Shaping an antibody against PrtN

The starting design is an antibody Fv modelled against the pyocin activator protein PrtN from Xanthomonadales. Its light chain lies along the target's N-terminus and adjoining helical surface, while its heavy chain reaches over the end of a helix.

Target: MGSKSLEQRLLDSLLSNWGYVMGSAGLRQALGFSSQAALRVAIATRRVPFQVFPIEGRKGPFALTHDVADWLASRGAPPEDEKLPPRRNRARQKST

Starting design: VH: EVQLQESGPSLVKPSQTLSLTCSVTGDSVGSNKWSWIRKFPGNKLEYMGYINYRGSTYYHPSLKSRISITRDTSKNQYYLQLNSVTTEDTATYYCASNLPRVWGAGTTVTVSS VL: DIVLTQSPATLSVTPGDSVSLSCRASQSISSSLHWYQQKSHESPRLLIKYASISMSGIPSRFSGSGSGTDFTLSINSVETEDFGMYFCQQTYYEPSTFGGGTKLEIK

Backbone model:
């Protein structure tokens, strides 16, 4: 029997800390933004590479924890100095 | 839009090395995880391994002694090398990104004398 | 290695029928089970990730359910474009493994 994948270990950690839906606090911490203002700018300029959505009656942007985990895992564990948005524009994952 | 295209020989003789190239457009090879997956006759799929953004690799244990996955970020390509092939390596080979989420078109390789 | 057993091996249906495809894991893989469609002469297409999360652009007639060891892909009102092979994949344990596939064919 093989070991748990790195991707699965990351997902389990995020699920344990944030559940199935991550709000702005979880997104800021998981993506490594220094402030909520930095996160808001990244969302407004479409530099967050996964879908962010509203939930009726609740403040802040939300994302599925699985989408956050997939993105983080596809890049490996980011170094601390790369928790900010990528230095270059990346092709967006095709969504439609 | 990420697109992947396999290239390489369609026929390889037993005991030789199979070498395939995956050309990537729409994303940087240095910024993602890239996989090789093959489909045998009879529709059996095997996840062969990957190379991640740091250049670290993972290989299926049954292939570890003869597989190599490498990349060239300047050409935006990554590669499969499978040594000492036999007829049992006859398959359609796919390159793929992430999960995988995006698959290449596939290239059929026949190992035959 | 985790064995994924897909059943049935072949499912013959008339367009308009609703069907369920099964994938059973040899041990718990939580929800780390993904579904692919592969039509003749095409590469696989990811339909559902993590048991139940539909990929963008996938028709709403496709849905997934399950966790642990028992997973289901459901297709409500099969269309002619849906015929082909369906594979499940687990990513919980290394190495990642695929099921043997279910062929969905016209009756």
């Amino acid at each position: 029997m093989g070991s748990k994948s790195l991707e699965q270990r990351l997902l389990d950690s995020l699920l344990s800390n944030w559940g199935y839906v991550m709000g702005s606090a979880g997104l800021r911490q998981a993506l490594g933004f220094s402030s909520q203002a930095a996160l808001r700018v990244a969302i407004a300029t479409r530099r967050v590479p996964f879908q962010v959505f509203p939930i009726e009656g609740r403040k802040g942007p939300f994302a599925l924890t699985h989408d956050v985990a997939d993105w983080l895992a596809s890049r490996g564990a980011p170094p601390e100095d790369e928790k900010l948005p990528p230095r270059r524009n990346r092709a967006r994952q095709k969504s439609t | 839009e990420v697109q992947l295209q396999e290239s390489g020989p369609s026929l390889v003789k037993p005991s030789q090395t199979l070498s395939l190239t995956c050309s990537v457009t729409g994303d940087s090879v240095g910024s993602n995880k890239w996989s090789w997956i093959r489909k045998f006759p009879g529709n059996k799929l095997e996840y062969m391994g990957y190379i991640n953004y740091r250049g670290s690799t993972y290989y299926h244990p049954s292939l570890k002694s003869r597989i190599s996955i490498t990349r060239d970020t300047s050409k935006n390509q990554y590669y499969l090398q499978l040594n000492s092939v036999t007829t049992e390596d006859t398959a359609t080979y796919y390159c793929a990104s992430n999960l995988p989420r995006v698959w290449g078109a596939g290239t059929t390789v026949t190992v035959s004398s | 290695d985790i064995v994924l057993t897909q059943s049935p091996a072949t499912l013959s249906v008339t367009p308009g029928d609703s069907v369920s495809l099964s994938c059973r894991a040899s041990q718990s893989i939580s929800s780390s089970l993904h579904w692919y469609q592969q039509k003749s002469h095409e590469s696989p297409r990811l339909l559902i990730k993590y048991a139940s999360i539909s990929m963008s652009g996938i028709p709403s007639r496709f849905s997934g359910s399950g966790s642990g060891t028992d997973f289901t892909l459901s297709i409500n009102s099969v269309e002619t474009e849906d015929f082909g092979m369906y594979f499940c994949q687990q990513t919980y344990y290394e190495p990642s493994t695929f099921g043997g596939g279910t062929k969905l064919e016209i009756k």

H: and L: mark the antibody's heavy and light chains, and residues without a prefix belong to the target. Numbering runs sequentially along each chain. All structures and binding effects here are computed, and none has been tested experimentally. Each step modifies the best design so far and is compared with it.

Q: In CDR-L2, L:Tyr50 rests against Leu11, His66 and Asp70, and hydrogen-bonds to Asp70. What follows from changing L:tyrosine 50 to asparagine?

A: The modelled interface deteriorates, and the substitution is dropped. The variant has no reliable pose, but asparagine is plausibly too short to span this patch.

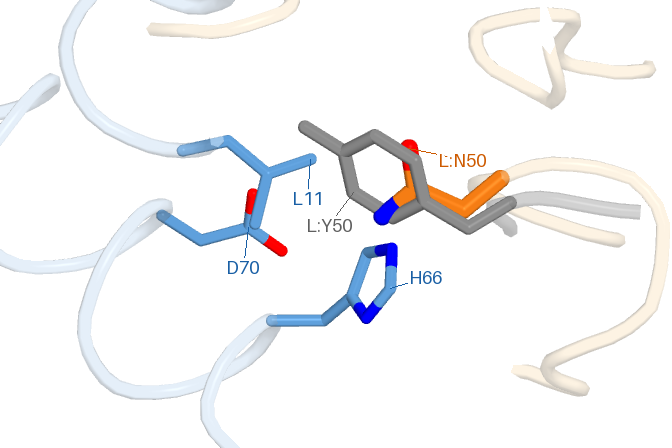
L:tyrosine 50 to asparagine near Leu11, His66 and Asp70, with the old side chain gray, the new one orange and the target blue. In every panel, a dashed line is a polar contact in that particular model; some don't hold up in repeat predictions, and the text doesn't count them.

Q: L:Glu94, in CDR-L3, bonds backbone to backbone with Ser3, touches Ser5 and sits near the similarly charged Glu7. What about L:glutamate 94 to threonine?

A: The modelled interface is essentially unchanged, so glutamate stays. In a shifted pose, threonine keeps the Ser3 and Ser5 contacts and adds a hydrogen bond to the Ser3 backbone. The charge repulsion it removes apparently costs little.

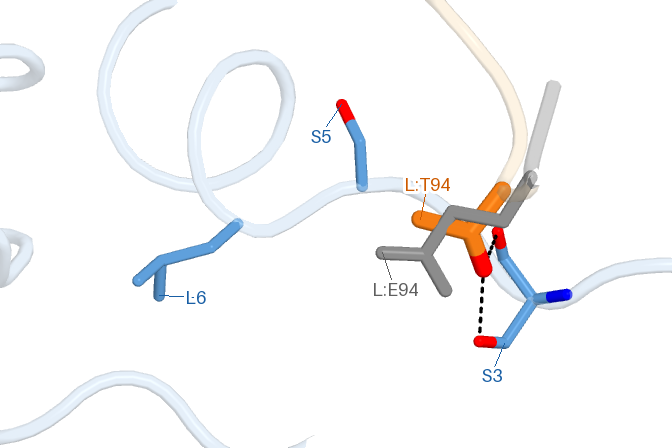
L:glutamate 94 to threonine beside Ser3, Ser5 and Leu6.

Q: Near L:Tyr50 and its Asp70 bond, L:Ile53 lies against Leu64 and His66. What if L:tyrosine 50 to tryptophan comes with L:isoleucine 53 to tyrosine?

A: The modelled interface holds level, and neither is kept. The pose shifts, leaving tryptophan on His66 and the new tyrosine on Leu64. Asp70 loses its bonds to L:Tyr50 and L:Lys49 but gains one from H:Asn98, perhaps in compensation.

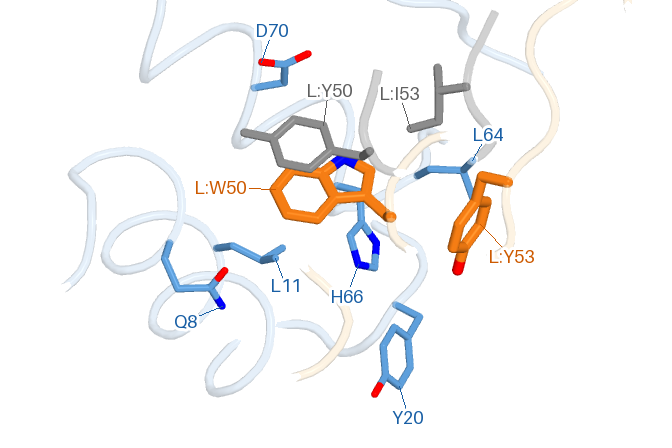
L:tyrosine 50 to tryptophan and L:isoleucine 53 to tyrosine, near Leu11, Leu64, His66 and Asp70.

Q: H:Asn52, in CDR-H2, has no stable target contact, while L:Glu94 lies near Glu7. How does H:asparagine 52 to aspartate fare with L:glutamate 94 to arginine?

A: The pair makes no real difference to the modelled interface and is set aside. Aspartate only grazes Gly76. Arginine keeps the Ser3 backbone bond, which needs no particular side chain, but forms no salt bridge with Glu7.

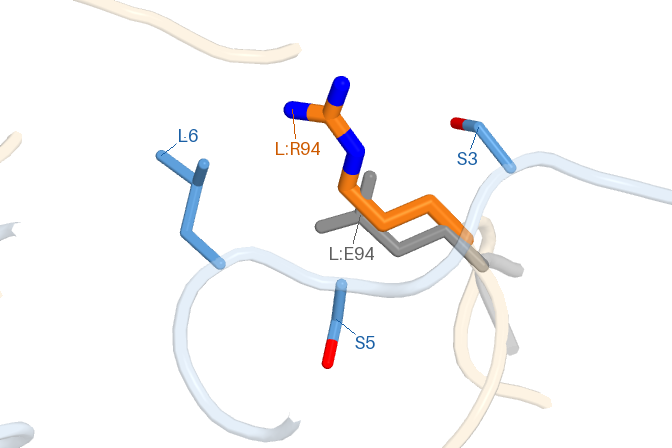
L:glutamate 94 to arginine beside Ser3, Ser5 and Leu6.

Q: In CDR-L3, L:Tyr92 packs against Lys4 and Gln8 and bonds to the Ser5 backbone, as L:Glu94 does to that of Ser3. What comes of L:tyrosine 92 to aspartate with L:glutamate 94 to tyrosine?

A: The modelled interface deteriorates sharply, and both are discarded. No trustworthy pose emerges. Losing the ring at L:92 may matter, but this pair cannot separate the two effects.

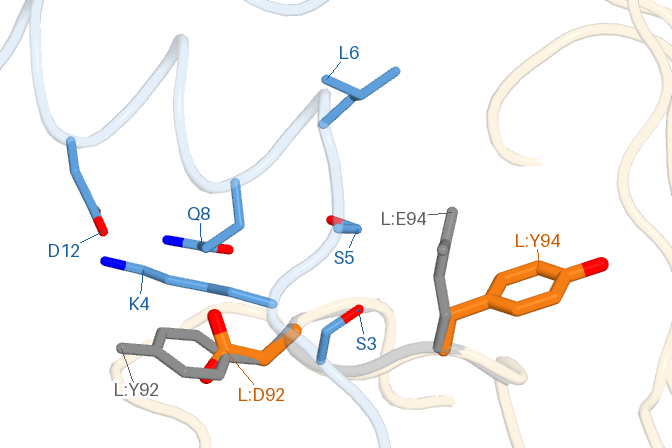
L:tyrosine 92 to aspartate and L:glutamate 94 to tyrosine, laid onto the earlier pose near Ser3, Lys4, Ser5 and Gln8.

Q: H:Tyr53, in CDR-H2, leans on Arg75 and Gly76. What is the effect of H:tyrosine 53 to aspartate?

A: The modelled interface stays about the same, and tyrosine remains. Aspartate forms a salt bridge with Arg75 and a hydrogen bond to the Gly76 backbone. These may only repay the lost ring contact and the cost of taking a charge out of water.

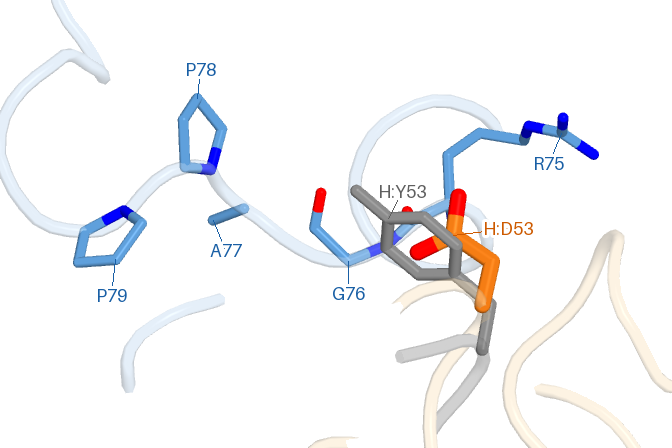
H:tyrosine 53 to aspartate near Arg75, Gly76 and Ala77.

Q: H:Gly26, in CDR-H1, makes no lasting contact with the target. What does H:glycine 26 to alanine do?

A: No appreciable change appears in the modelled interface, and glycine stays. Alanine's methyl group finds no target partner either.

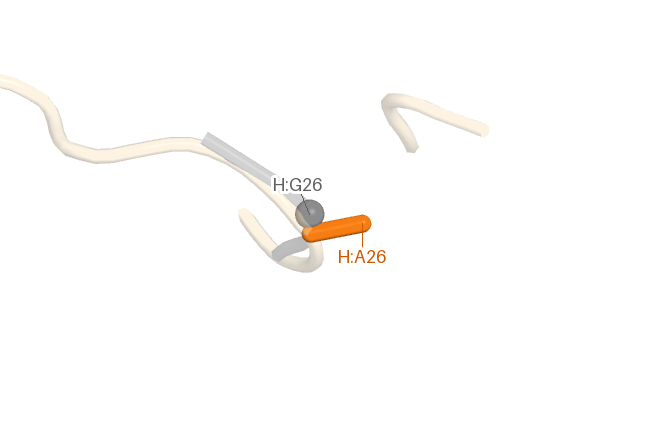
H:glycine 26 to alanine, with the old binder laid onto the new pose and no target residue close enough to draw.

Q: Returning to the ring that lies on Arg75 and Gly76, what about H:tyrosine 53 to threonine?

A: The modelled interface improves, making this the best design so far. The pose shifts: threonine packs against Arg75 and hydrogen-bonds to the backbones of Ser74 and Arg75, and H:Arg54 also reaches the Arg75 backbone. H:Lys33 gives up its backbone bond to Ser74, and L:Lys49 its salt bridge to Asp70. A small, neutral polar residue seems to let the loop settle against the helix end, where backbone carbonyls are typically free.

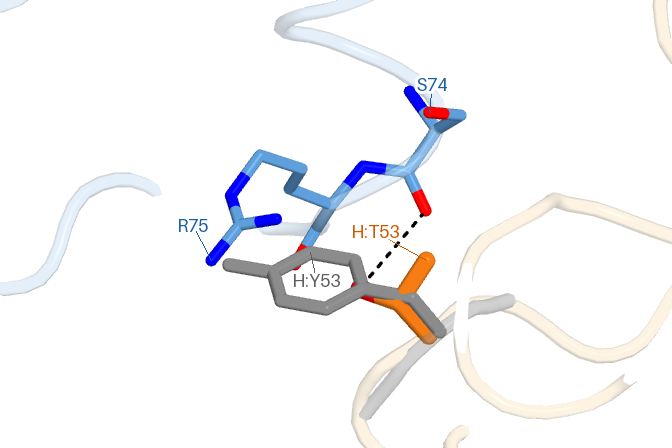
H:tyrosine 53 to threonine beside Ser74 and Arg75, with the old binder laid onto the new pose.

Q: Further along CDR-H2, H:Thr57 has no consistent target partner. What follows from H:threonine 57 to serine?

A: The modelled interface is much as before, so threonine is retained. Serine likewise makes no stable contact.

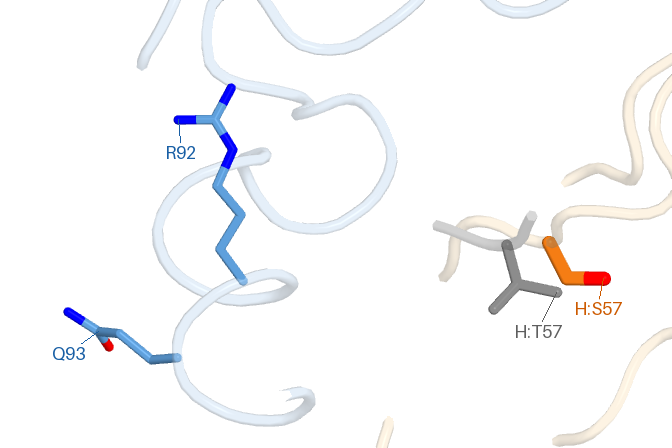
H:threonine 57 to serine, with Arg92 and Gln93.

Q: L:Tyr50 still covers Leu11 and His66 and bonds to Asp70. How does L:tyrosine 50 to leucine fare?

A: A large deterioration in the modelled interface rules it out. Leucine touches Leu11 and His66 but loses Asp70, and new L:Lys49 bonds to His66 and Asp70 do not make up for it. Hydrophobic contact alone appears insufficient here.

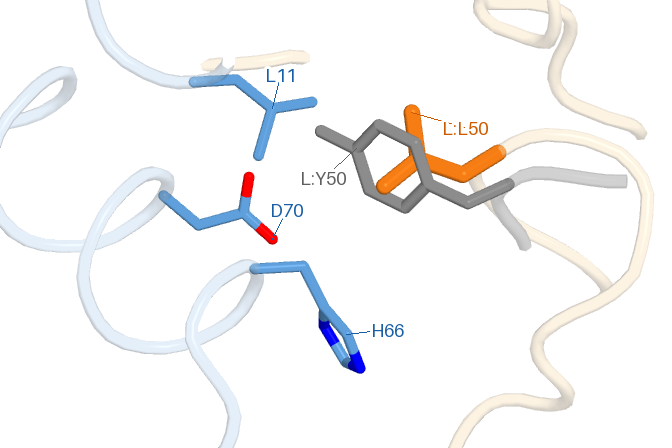
L:tyrosine 50 to leucine near Leu11, His66 and Asp70.

Q: L:Tyr93, in CDR-L3, lies along Gly2, Ser3 and Lys4, while L:Tyr50 holds Asp70. What if L:tyrosine 93 to methionine accompanies L:tyrosine 50 to tryptophan?

A: The modelled interface deteriorates, and both tyrosines stay. Methionine keeps the same neighbours, while tryptophan touches Leu11 and His66 but misses Asp70. That loss may contribute, this time without H:Asn98 stepping in, though neither substitution is tested alone.

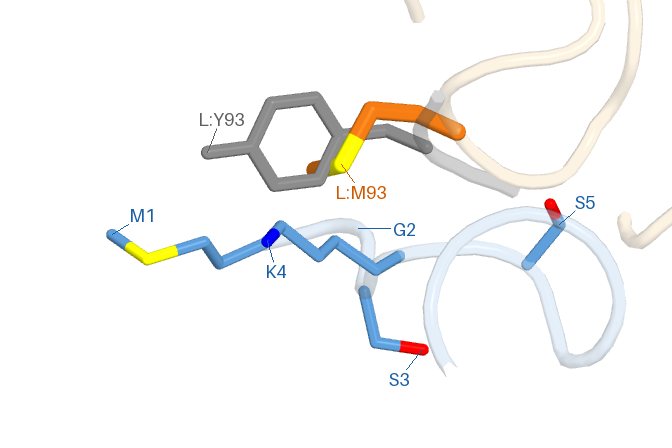
L:tyrosine 93 to methionine alongside Gly2, Ser3 and Lys4.

Q: H:Ser56, in CDR-H2, has no regular contact with the target. What comes of H:serine 56 to leucine?

A: The modelled interface neither gains nor loses much, and leucine is not kept. It reaches Ala77 and Pro78 as the pose shifts, but H:Lys33 stops packing against Ser74 and L:Tyr50 against Asp70. The gains and losses may cancel.

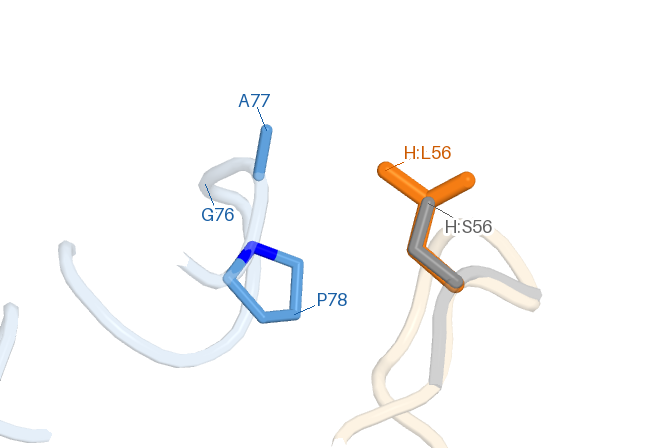
H:serine 56 to leucine near Gly76, Ala77 and Pro78, with the old binder laid onto the new pose.

Q: L:Tyr92 lies against Lys4 and Gln8 and bonds to the Ser5 backbone. What is the effect of L:tyrosine 92 to asparagine?

A: The modelled interface deteriorates, so tyrosine remains. Asparagine keeps the same partners in a shifted pose. The contacts alone do not explain the decline, but a broad ring probably covers these side chains better than a small amide.

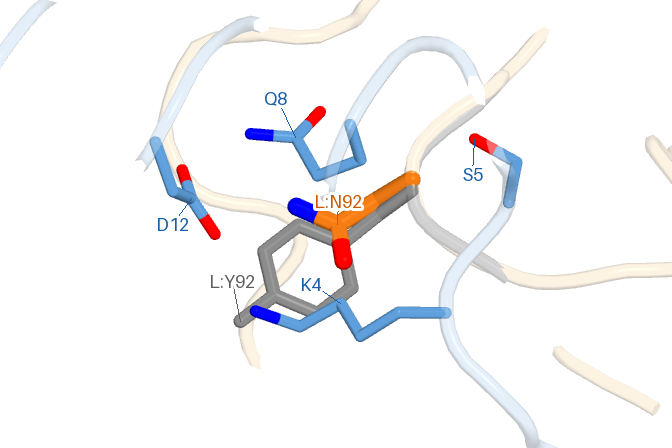
L:tyrosine 92 to asparagine near Lys4, Ser5 and Gln8.

Q: Back at H:Ser56, with no stable partner, what does H:serine 56 to glutamate do?

A: The modelled interface improves, and glutamate joins the best design so far. It merely brushes Gly76, which H:Arg54 now packs against. Such modest changes leave the gain largely unexplained.

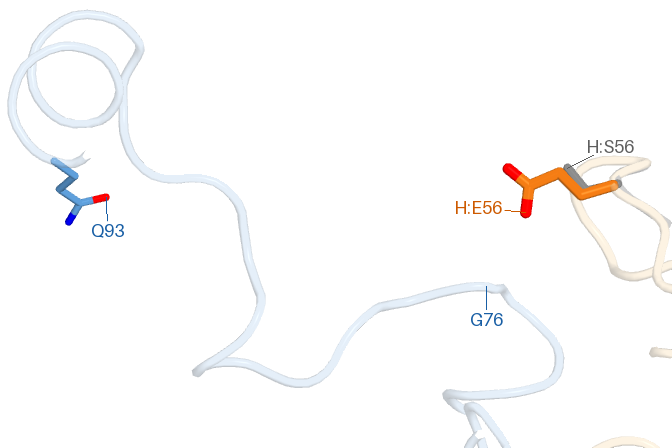
H:serine 56 to glutamate, with Gly76 and Gln93.

Q: In CDR-H1, H:Ser31 now lacks a stable contact, while H:Lys33 forms a salt bridge with Glu7 and touches Ser74. What about H:serine 31 to glutamine with H:lysine 33 to arginine?

A: Together they improve the modelled interface, and both are kept. Glutamine hydrogen-bonds to Arg75 and arginine preserves lysine's contacts, although H:Thr53 loses one bond to Ser74 and H:Arg54 leaves Gly76. Glutamine's reach or arginine's broader charged group could help, but neither can be credited alone.

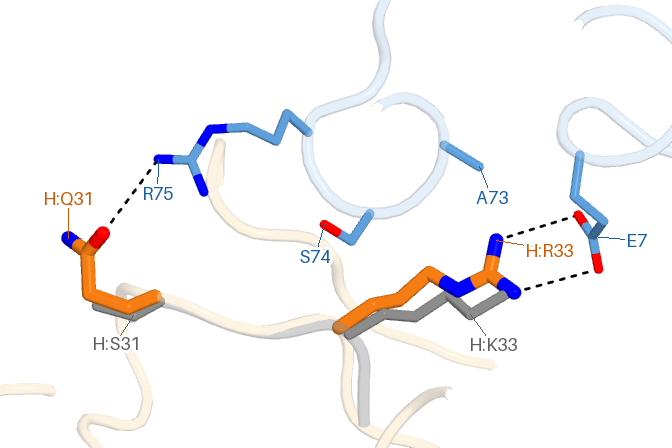
H:serine 31 to glutamine and H:lysine 33 to arginine, near Glu7, Ser74 and Arg75.

This is the best design overall, with a confidently modelled interface that is greatly improved from the start. It carries H:Gln31, H:Arg33, H:Thr53 and H:Glu56, with the light chain unchanged.

Final design: VH: EVQLQESGPSLVKPSQTLSLTCSVTGDSVGQNRWSWIRKFPGNKLEYMGYINTRGETYYHPSLKSRISITRDTSKNQYYLQLNSVTTEDTATYYCASNLPRVWGAGTTVTVSS VL: DIVLTQSPATLSVTPGDSVSLSCRASQSISSSLHWYQQKSHESPRLLIKYASISMSGIPSRFSGSGSGTDFTLSINSVETEDFGMYFCQQTYYEPSTFGGGTKLEIK

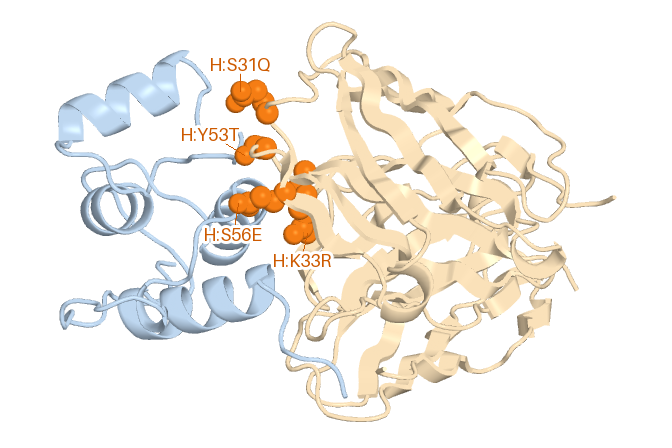
The final complex, with the target pale blue, the binder pale orange and the side chains that differ from the start as orange spheres.

For this target, the predictions favor tyrosine at L:50, covering Leu11 and His66 while bonding to Asp70, and tyrosine at L:92, against Lys4 and Gln8. Smaller replacements at either position are best avoided. CDR-L3 should keep its backbone bonds to Ser3 and Ser5, although the side chain at L:94 has some freedom. The favored design also sets positive charges at L:49 and H:33 against Asp67 and Glu7.

Around Ser74 and Arg75, the models prefer a small, neutral hydrogen-bonding residue at H:53, and glutamine at H:31 paired with arginine at H:33. Glutamate is favored at H:56, for unclear reasons. An extra salt bridge at H:53 or hydrophobic contact at H:56 brings no predicted gain, nor do small changes at the non-contacting H:26 and H:57.